User: The target is an acyl-CoA thioesterase from Alphaproteobacteria: MTQVPFIHSRHIKWGDTDAALIAYTVRFFDYCMEAIEDWFREVCETDWYVLNMDRKTGTPFVNVNMDFFAPLTPRHRLNTHVLIEKLGTASLSFCLKGMRSDDVQAFEARFTCCFVNNQKMTPLSIPDDIRQKIEGYIQSGGGV

The starting nanobody, numbered sequentially along its chain: EVQLVESGGGLVQAGGSLRLSCVASGIDNSMNGAAWYRQPPGNERDWVATILLGGVNEADSVKGRFTVSRDNAKNTLYLQMNSLEPEDTATYYCWDMLRDIWGQGTLVTVSS

The predicted pose of the binder on its target:
């Protein structure tokens, strides 16, 4: 049974840190992308490789906003809560809340992707099978 | 309170040019994914061109004649239409893909 909202959990590695001994800002983007990719796999029963290779479907990200509230260090696990902010005709907007294992919120982010035919880069309505799974996720409490 | 307003339509003779504008108001960030569609008399809305991630793609029927561009500082999408043909007669709509909103349309009539 998939938990709602979906939570992606990872350890913060030494290699993620910079000279200030906290996770380098660019790494937060990676954490969000990992969470979204695993969300597709668990909730939509697909992933970016399958979409691109088998369905000629791309989901390029076209907007990212982040607020940073607290540092991440290797003493932390990061639990990223994946919520759906908006389900459009061709666009999908995520709200990601990064929670430290000590219950401090480290970041909040908004990621928006668009579905496209990946050969022409033209708009594509979200495929019905994927849309239905996203709608079910929102209905179960995965929406903002 | 986000709105898209198209303008620049009108009557033009075949072979002529028009430039359409789509101004976004009430938004606090750029139109990073946007498209032009057109609806000829007869009810189906057809894709014309998309601007997405710095790339522009046009329908085969308009390639080489129409050019999409944008001015992010003004939140404005443009469609430059050259070498117009009577078949280009339609109401032209802009679409903000991110926000999933449409403008009201601007009518283009190309006479022989």
């Amino acid at each position: 049974m998939t938990q709602v909202p979906f939570i992606h959990s990872r350890h913060i590695k030494w290699g993620d840190t910079d000279a200030a001994l906290i996770a380098y800002t660019v790494r937060f983007f990676d954490y969000c992308m990992e969470a979204i990719e695993d969300w597709f796999r668990e909730v939509c029963e697909t992933d970016w490789y399958v979409l691109n290779m088998d369905r000629k479907t791309g989901t390029p990200f076209v907007n990212v906003n982040m607020d940073f509230f607290a540092p991440l260090t290797p003493r932390h696990r990061l639990n990223t809560h994946v919520l759906i902010e908006k389900l459009g005709t061709a666009s999908l907007s995520f709200c990601l809340k990064g929670m430290r294992s000590d219950d401090v919120q480290a970041f909040e982010a908004r990621f928006t992707c668009c579905f496209v035919n990946n050969q022409k880069m033209t708009p594509l309505s979200i495929p019905d099978d994927i849309r239905q799974k996203i709608e079910g996720y929102i209905q179960s409490g995965g929406g903002v | 309170e986000v709105q898209l307003v198209e303008s620049g339509g009108g009557l033009v003779q075949a072979g002529g040019s028009l430039r359409l504008s789509c101004v976004a108001s009430g938004i606090d960030n750029s139109m990073n994914g946007a498209a032009w569609y057109r609806q000829p008399p007869g009810n189906e809305r057809d894709w014309v061109a998309t601007i997405l991630l710095g790339g522009v793609n046009e329908a085969d029927s308009v390639k080489g004649r129409f050019t999409v561009s944008r001015d992010n500082a003004k939140n404005t999408l443009y469609l430059q239409m050259n070498s117009l043909e009577p078949e280009d007669t339609a109401t032209y709509y802009c679409w903000d893909m991110l926000r999933d909103i449409w403008g009201q349309g601007t009518l283009v009539t190309v006479s022989s």

Reply: All structures and effects on binding here are computed estimates, not measurements.

User: What does swapping the binder's Trp95 to Glu and Asp100 to Gln do to affinity?

Reply: It sharply reduces predicted affinity. In the starting CDR3, Trp95 rests against target Ala90 and Pro123, while Asp100 lies against target Gly88 and Thr89, hydrogen bonding to the threonine's backbone and side chain. The mutant has no reliable pose, so its contacts are unknown.

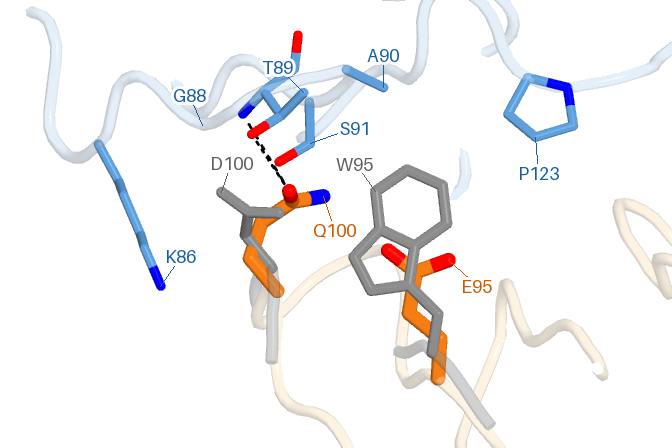
Trp95 to Glu and Asp100 to Gln, old side chains gray and new ones orange, with target Thr89, Ala90 and Pro123 in blue. Here and below, any dashes link polar atoms that lie close in one sampled model; the discussion ignores those that don't recur across predictions.

User: Might a mutant with Thr50 to Ile, Leu52 to Gln and Leu98 to Ile bind more poorly?

Reply: Yes, much poorer binding is expected. Originally, Thr50 meets target Pro123, Leu52 grazes a hydrophobic patch, and Leu98 touches target Val62 while its backbone hydrogen bonds to Ser91. No dependable pose emerges to show which swap does the damage.

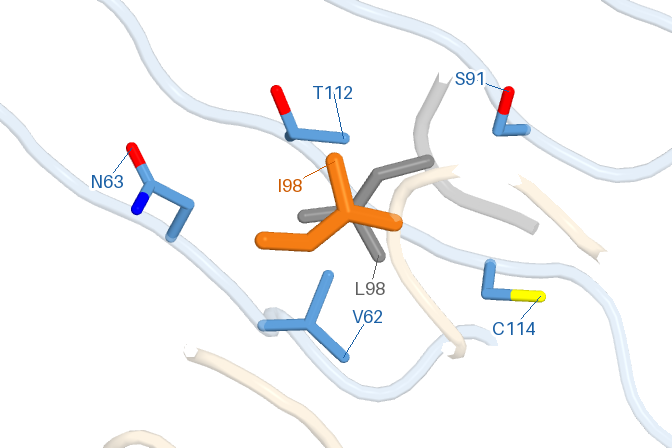
Leu98 to Ile, near target Val62, Ser91 and Thr112.

User: Determine whether binding rises after Trp95 to Glu and Leu98 to Asn.

Reply: No, predicted binding falls steeply, and the binder's placement becomes uncertain. Both swaps put polar groups where nonpolar ones cover target Val62, Ala90 and Pro123, which may cost hydrophobic packing.

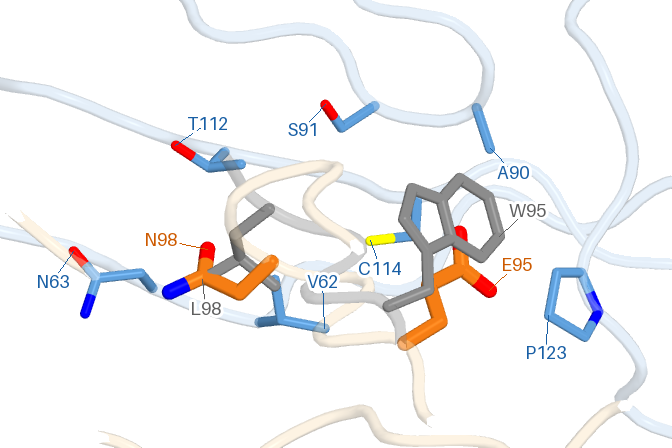
Trp95 to Glu and Leu98 to Asn, near target Val62, Ala90 and Pro123.

User: How's binding affected by Gly54 to Ser and Met97 to Leu?

Reply: Hardly at all, by prediction. Leu97 does what methionine does, touching target Cys114 and Pro123 and keeping the backbone hydrogen bond to Ser91. Ser54 only brushes target Met121, where glycine has no steady contact. Binder Thr50 and Asn57 gain contacts with that methionine, but Asn57 loses its bond to target Lys120, and Leu53 leaves target Pro60 and Val62. Neither swap is kept.

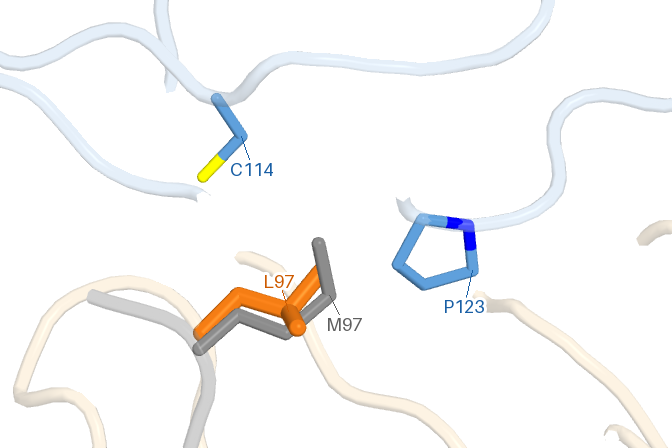
Met97 to Leu, beside target Cys114 and Pro123.

User: Where does a mutant with Asn57 to Gln, Leu98 to His and Asp100 to His land relative to the best design so far?

Reply: Far below it in predicted binding, with no trustworthy pose. Asn57 originally hydrogen bonds to the backbone of target Lys120, and Asp100 to target Thr89. Such bonds depend on reach and angle, which these swaps may upset.

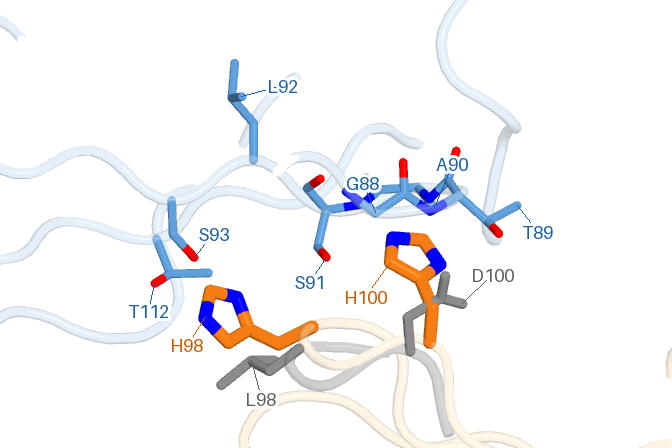
Leu98 to His and Asp100 to His, overlaid on the earlier pose near target Thr89, Ser91 and Thr112.

User: Does the mutant with Asn32 to Thr, Asn57 to Asp and Met97 to Asp bind less well?

Reply: Yes, it is predicted to bind far less well, and its contacts cannot be assigned. Asn32 in CDR1 normally hydrogen bonds to the backbone of target Val62. Losing that could hurt, as could putting a charge where Met97 meets target Cys114 and Pro123.

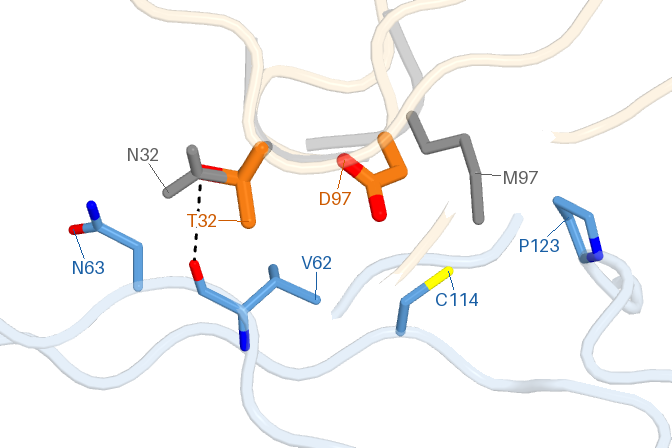
Met97 to Asp and Asn32 to Thr, near target Val62, Cys114 and Pro123.

User: What do Leu52 to Tyr and Leu53 to Phe do to affinity?

Reply: They greatly reduce modelled affinity. In CDR2, Leu53 sits against target Pro60 and Val62, while Leu52 skims those residues plus Val116 and Met121. Aromatic rings may be too bulky here, though there is no clear pose to confirm crowding.

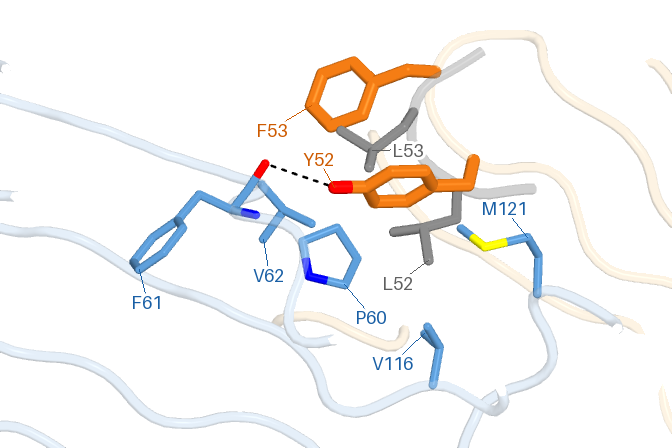
Leu52 to Tyr and Leu53 to Phe, near target Pro60, Val62 and Met121.

User: Might Asn29 to Ser, Leu52 to Tyr and Asn57 to Glu weaken binding?

Reply: Yes, far weaker binding is expected, without a settled pose. Asn29 has only a glancing contact with target Asn63, so likelier causes are the ring at binder position 52 or the carboxylate at 57, which cannot donate a hydrogen bond as asparagine can.

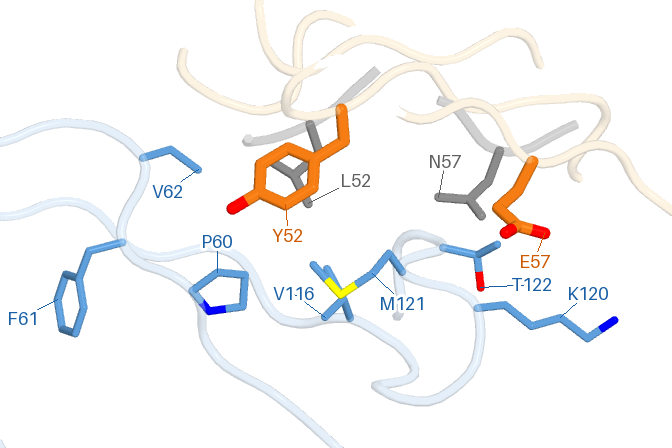
Leu52 to Tyr and Asn57 to Glu, near target Val62, Lys120 and Met121.

User: Determine whether binding rises after Leu52 to Phe and Asp100 to Asn.

Reply: No, computed binding drops a long way, leaving the new contacts unclear. Phenylalanine again adds bulk by target Pro60 and Val62. Asparagine keeps aspartate's shape but removes its charge, possibly weakening the bonds to target Thr89.

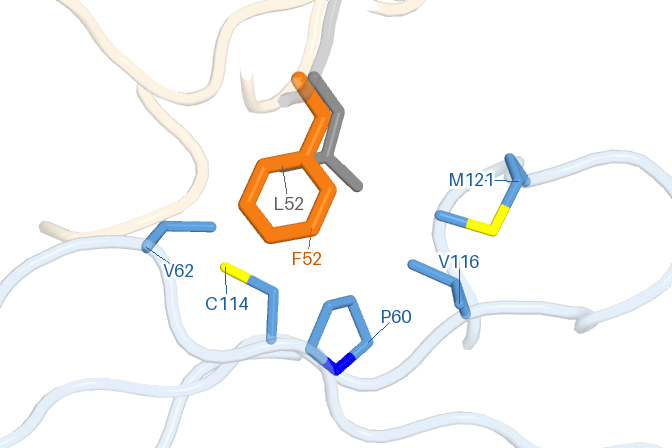
Leu52 to Phe, overlaid on the earlier pose near target Pro60, Val62 and Cys114.

User: How's binding affected by Leu98 to Phe and Asp100 to Leu?

Reply: Very negatively, in the prediction, and the binder finds no convincing position. A leucine side chain cannot reproduce Asp100's hydrogen bonds to target Thr89, and phenylalanine may fit poorly beside target Val62.

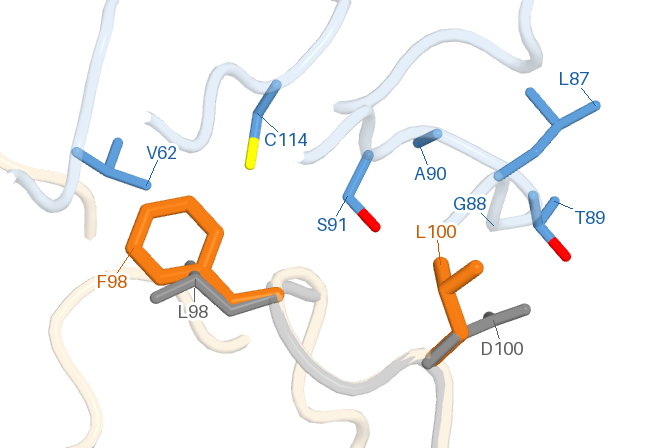
Leu98 to Phe and Asp100 to Leu, overlaid on the earlier pose near target Val62, Thr89 and Ser91.

User: Where does a mutant with Leu52 to Ile, Met97 to Leu and Leu98 to Glu land?

Reply: Far above the starting design in predicted binding, so all three swaps carry forward. Ile52 settles against target Pro60, which leucine only grazes. Glu98 keeps the contact with target Val62 and the backbone bond to Ser91, and also reaches Thr112. Leu97 preserves methionine's contacts. Binder Asn57 now leans on target Lys120 and Met121, while Leu53 loses target Pro60.

Isoleucine's branching may suit the patch, and glutamate offers a nonpolar stem with a polar tip. Since the earlier mutant containing Leu97 is about neutral, these two seem likelier contributors, but neither is isolated.

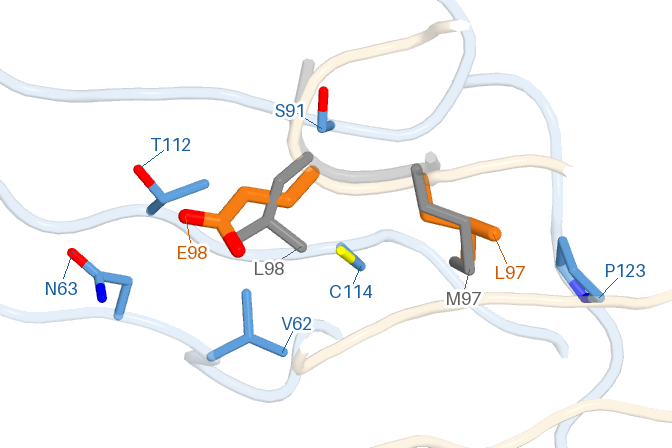
Leu98 to Glu and Met97 to Leu, near target Val62, Thr112, Cys114 and Pro123.

User: With Asn32 to Tyr and Asp100 to Glu, does it bind less well than the best design so far?

Reply: Yes, much less well by prediction, with no reliable pose. Asn32 both touches target Val62 and bonds to its backbone, and Asp100 bonds to target Thr89. Glutamate retains the charge, so either its extra length matters or the large tyrosine is enough to spoil the fit.

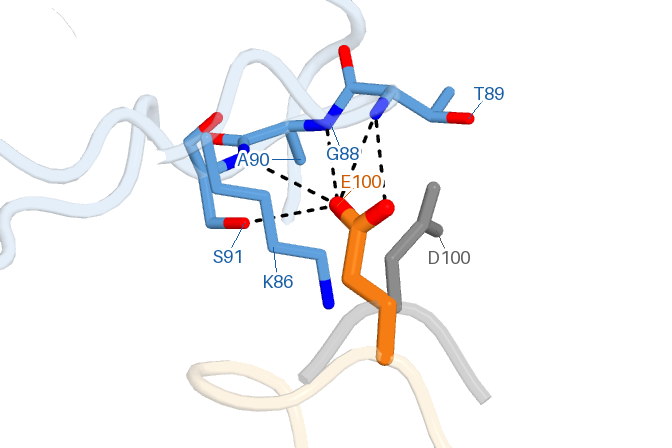
Asp100 to Glu, near target Gly88, Thr89 and Ala90.

User: What do Thr50 to Asp, Leu53 to Val and Asp100 to Arg do to affinity?

Reply: They cut predicted affinity severely, and the pose is unresolved. In the best design so far, Thr50 hydrogen bonds to the backbone of target Met121 and touches Pro123, while Leu53 meets target Val62. Burying a charge, shortening the leucine or placing a long cation by target Thr89 could each hurt.

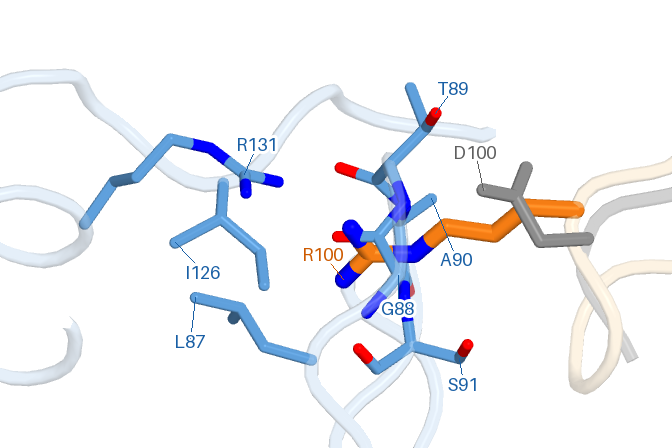
Asp100 to Arg, overlaid on the earlier pose near target Gly88, Thr89 and Arg131.

User: Might the mutant with Asp28 to Thr and Asn57 to Gly bind more poorly?

Reply: No, it is expected to bind better, and it becomes the best design so far. Gly57 only skims target Lys120 and Met121, where asparagine rests against them, but binder Ile52 gains packing with target Val62 and Cys114. Removing a side chain may let CDR2 sit closer. Binder position 28 has no steady contact before or after, though its contribution cannot be excluded.

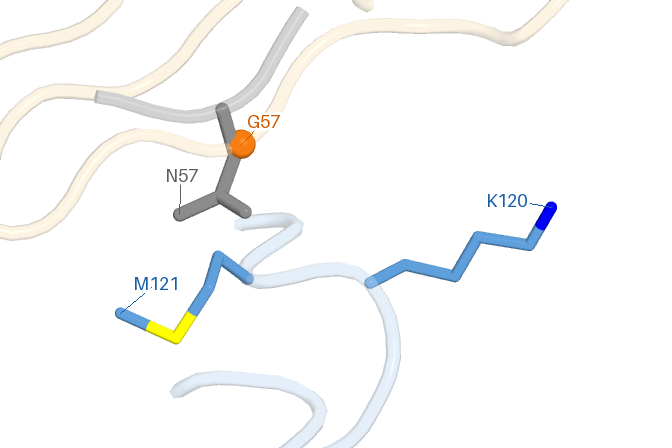
Asn57 to Gly, beside target Lys120 and Met121.

User: Determine whether binding rises after Asn32 to Lys, Gly57 to Lys and Glu98 to Arg.

Reply: No, modelled binding falls heavily, and no credible pose remains. Long, positive side chains may disrupt the contacts of Asn32 with target Val62 and of Glu98 with target Val62 and Thr112. Lys57 might also repel target Lys120.

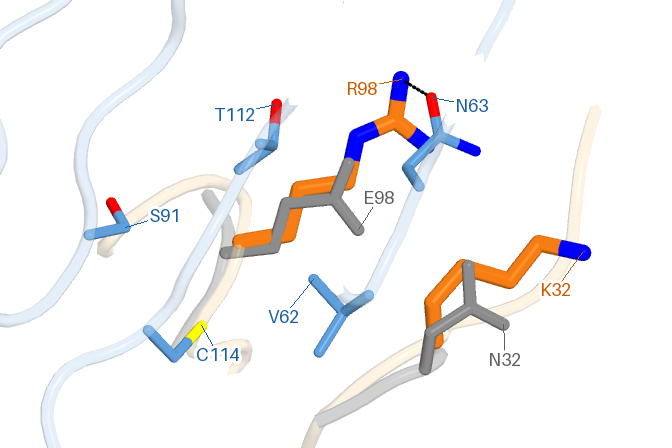
Glu98 to Arg and Asn32 to Lys, near target Val62, Asn63 and Thr112.

User: How's binding affected by Asn29 to Glu, Ile52 to Gln and Leu53 to Ile?

Reply: The predicted effect is strongly negative. Ile52's packing against target Pro60, Val62 and Cys114 gives way to faint contact with Pro60 and Met121. Ile53 merely grazes target Pro60, where leucine covers both Pro60 and Val62. Binder Leu97 also loses target Cys114, and position 29 its light touch on target Asn63. The hydrophobic cluster appears to loosen as a unit.

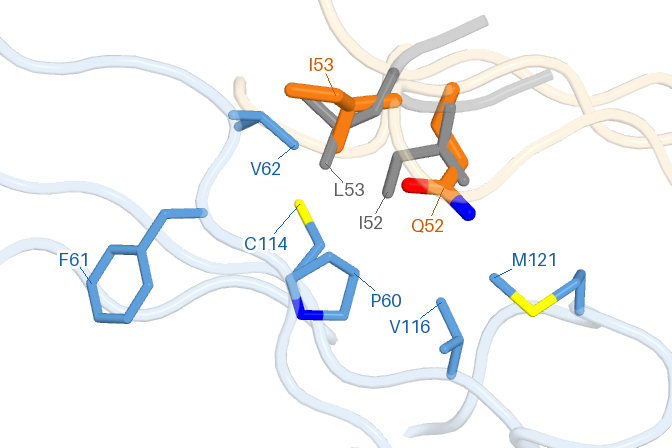
Ile52 to Gln and Leu53 to Ile, near target Pro60, Val62 and Cys114.

User: Where does a mutant with Ala35 to Val and Glu58 to Gln land relative to the best design so far?

Reply: Below it in predicted binding. Val35 presses on target Pro123, which alanine only brushes, but binder Thr50 loses its packing there and Ile52 loses target Pro60. The added bulk may displace these residues. Gln58 also gives up a faint contact with target Lys120, and perhaps some charge attraction.

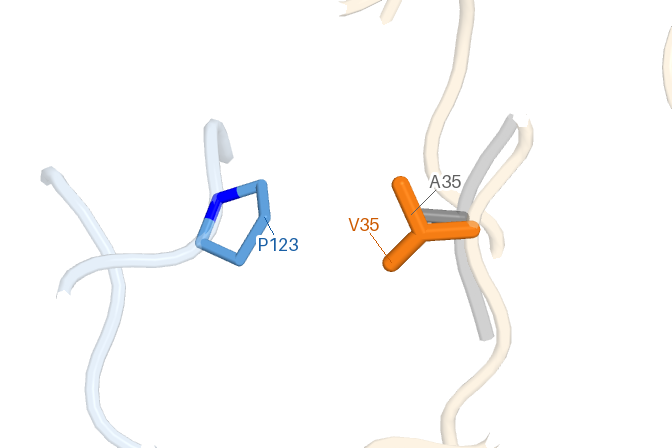
Ala35 to Val, beside target Pro123.

User: Which design is best overall?

Reply: The one combining Asp28 to Thr, Leu52 to Ile, Asn57 to Gly, Met97 to Leu and Leu98 to Glu. It has a confidently modelled interface and is predicted to bind far better than the start.

Its sequence: EVQLVESGGGLVQAGGSLRLSCVASGITNSMNGAAWYRQPPGNERDWVATIILGGVGEADSVKGRFTVSRDNAKNTLYLQMNSLEPEDTATYYCWDLERDIWGQGTLVTVSS

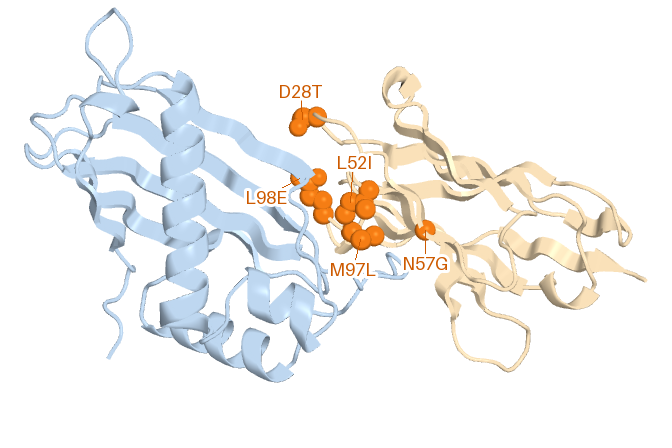
The final complex, target pale blue and binder pale orange, with side chains that differ from the start as orange spheres.

User: What does this target want from a binder?

Reply: The predictions favor medium-sized aliphatic side chains over the target's Pro60, Val62, Cys114 and Pro123, supplied by binder Ile52, Leu53 and Leu97. The binder's aromatic Tyr37, Trp47 and Trp95 also gather around target Pro123.

Around that core, they favor compact polar residues: Asn32 and Thr50 bonding to the backbones of target Val62 and Met121, Asp100 bonding to target Thr89, and Asp60 forming a salt bridge with target Lys120. The backbone of binder residues 97 to 99 holds target Ser91 and Lys86. Glutamate appears to suit binder position 98, and glycine position 57.

On the binder, they disfavor aromatics or glutamine at 52, acidic residues at 95 or 97, and every tested replacement of Asn32 or Asp100. Those swaps always come with others, so the warnings are firmer for the combinations than for any single position.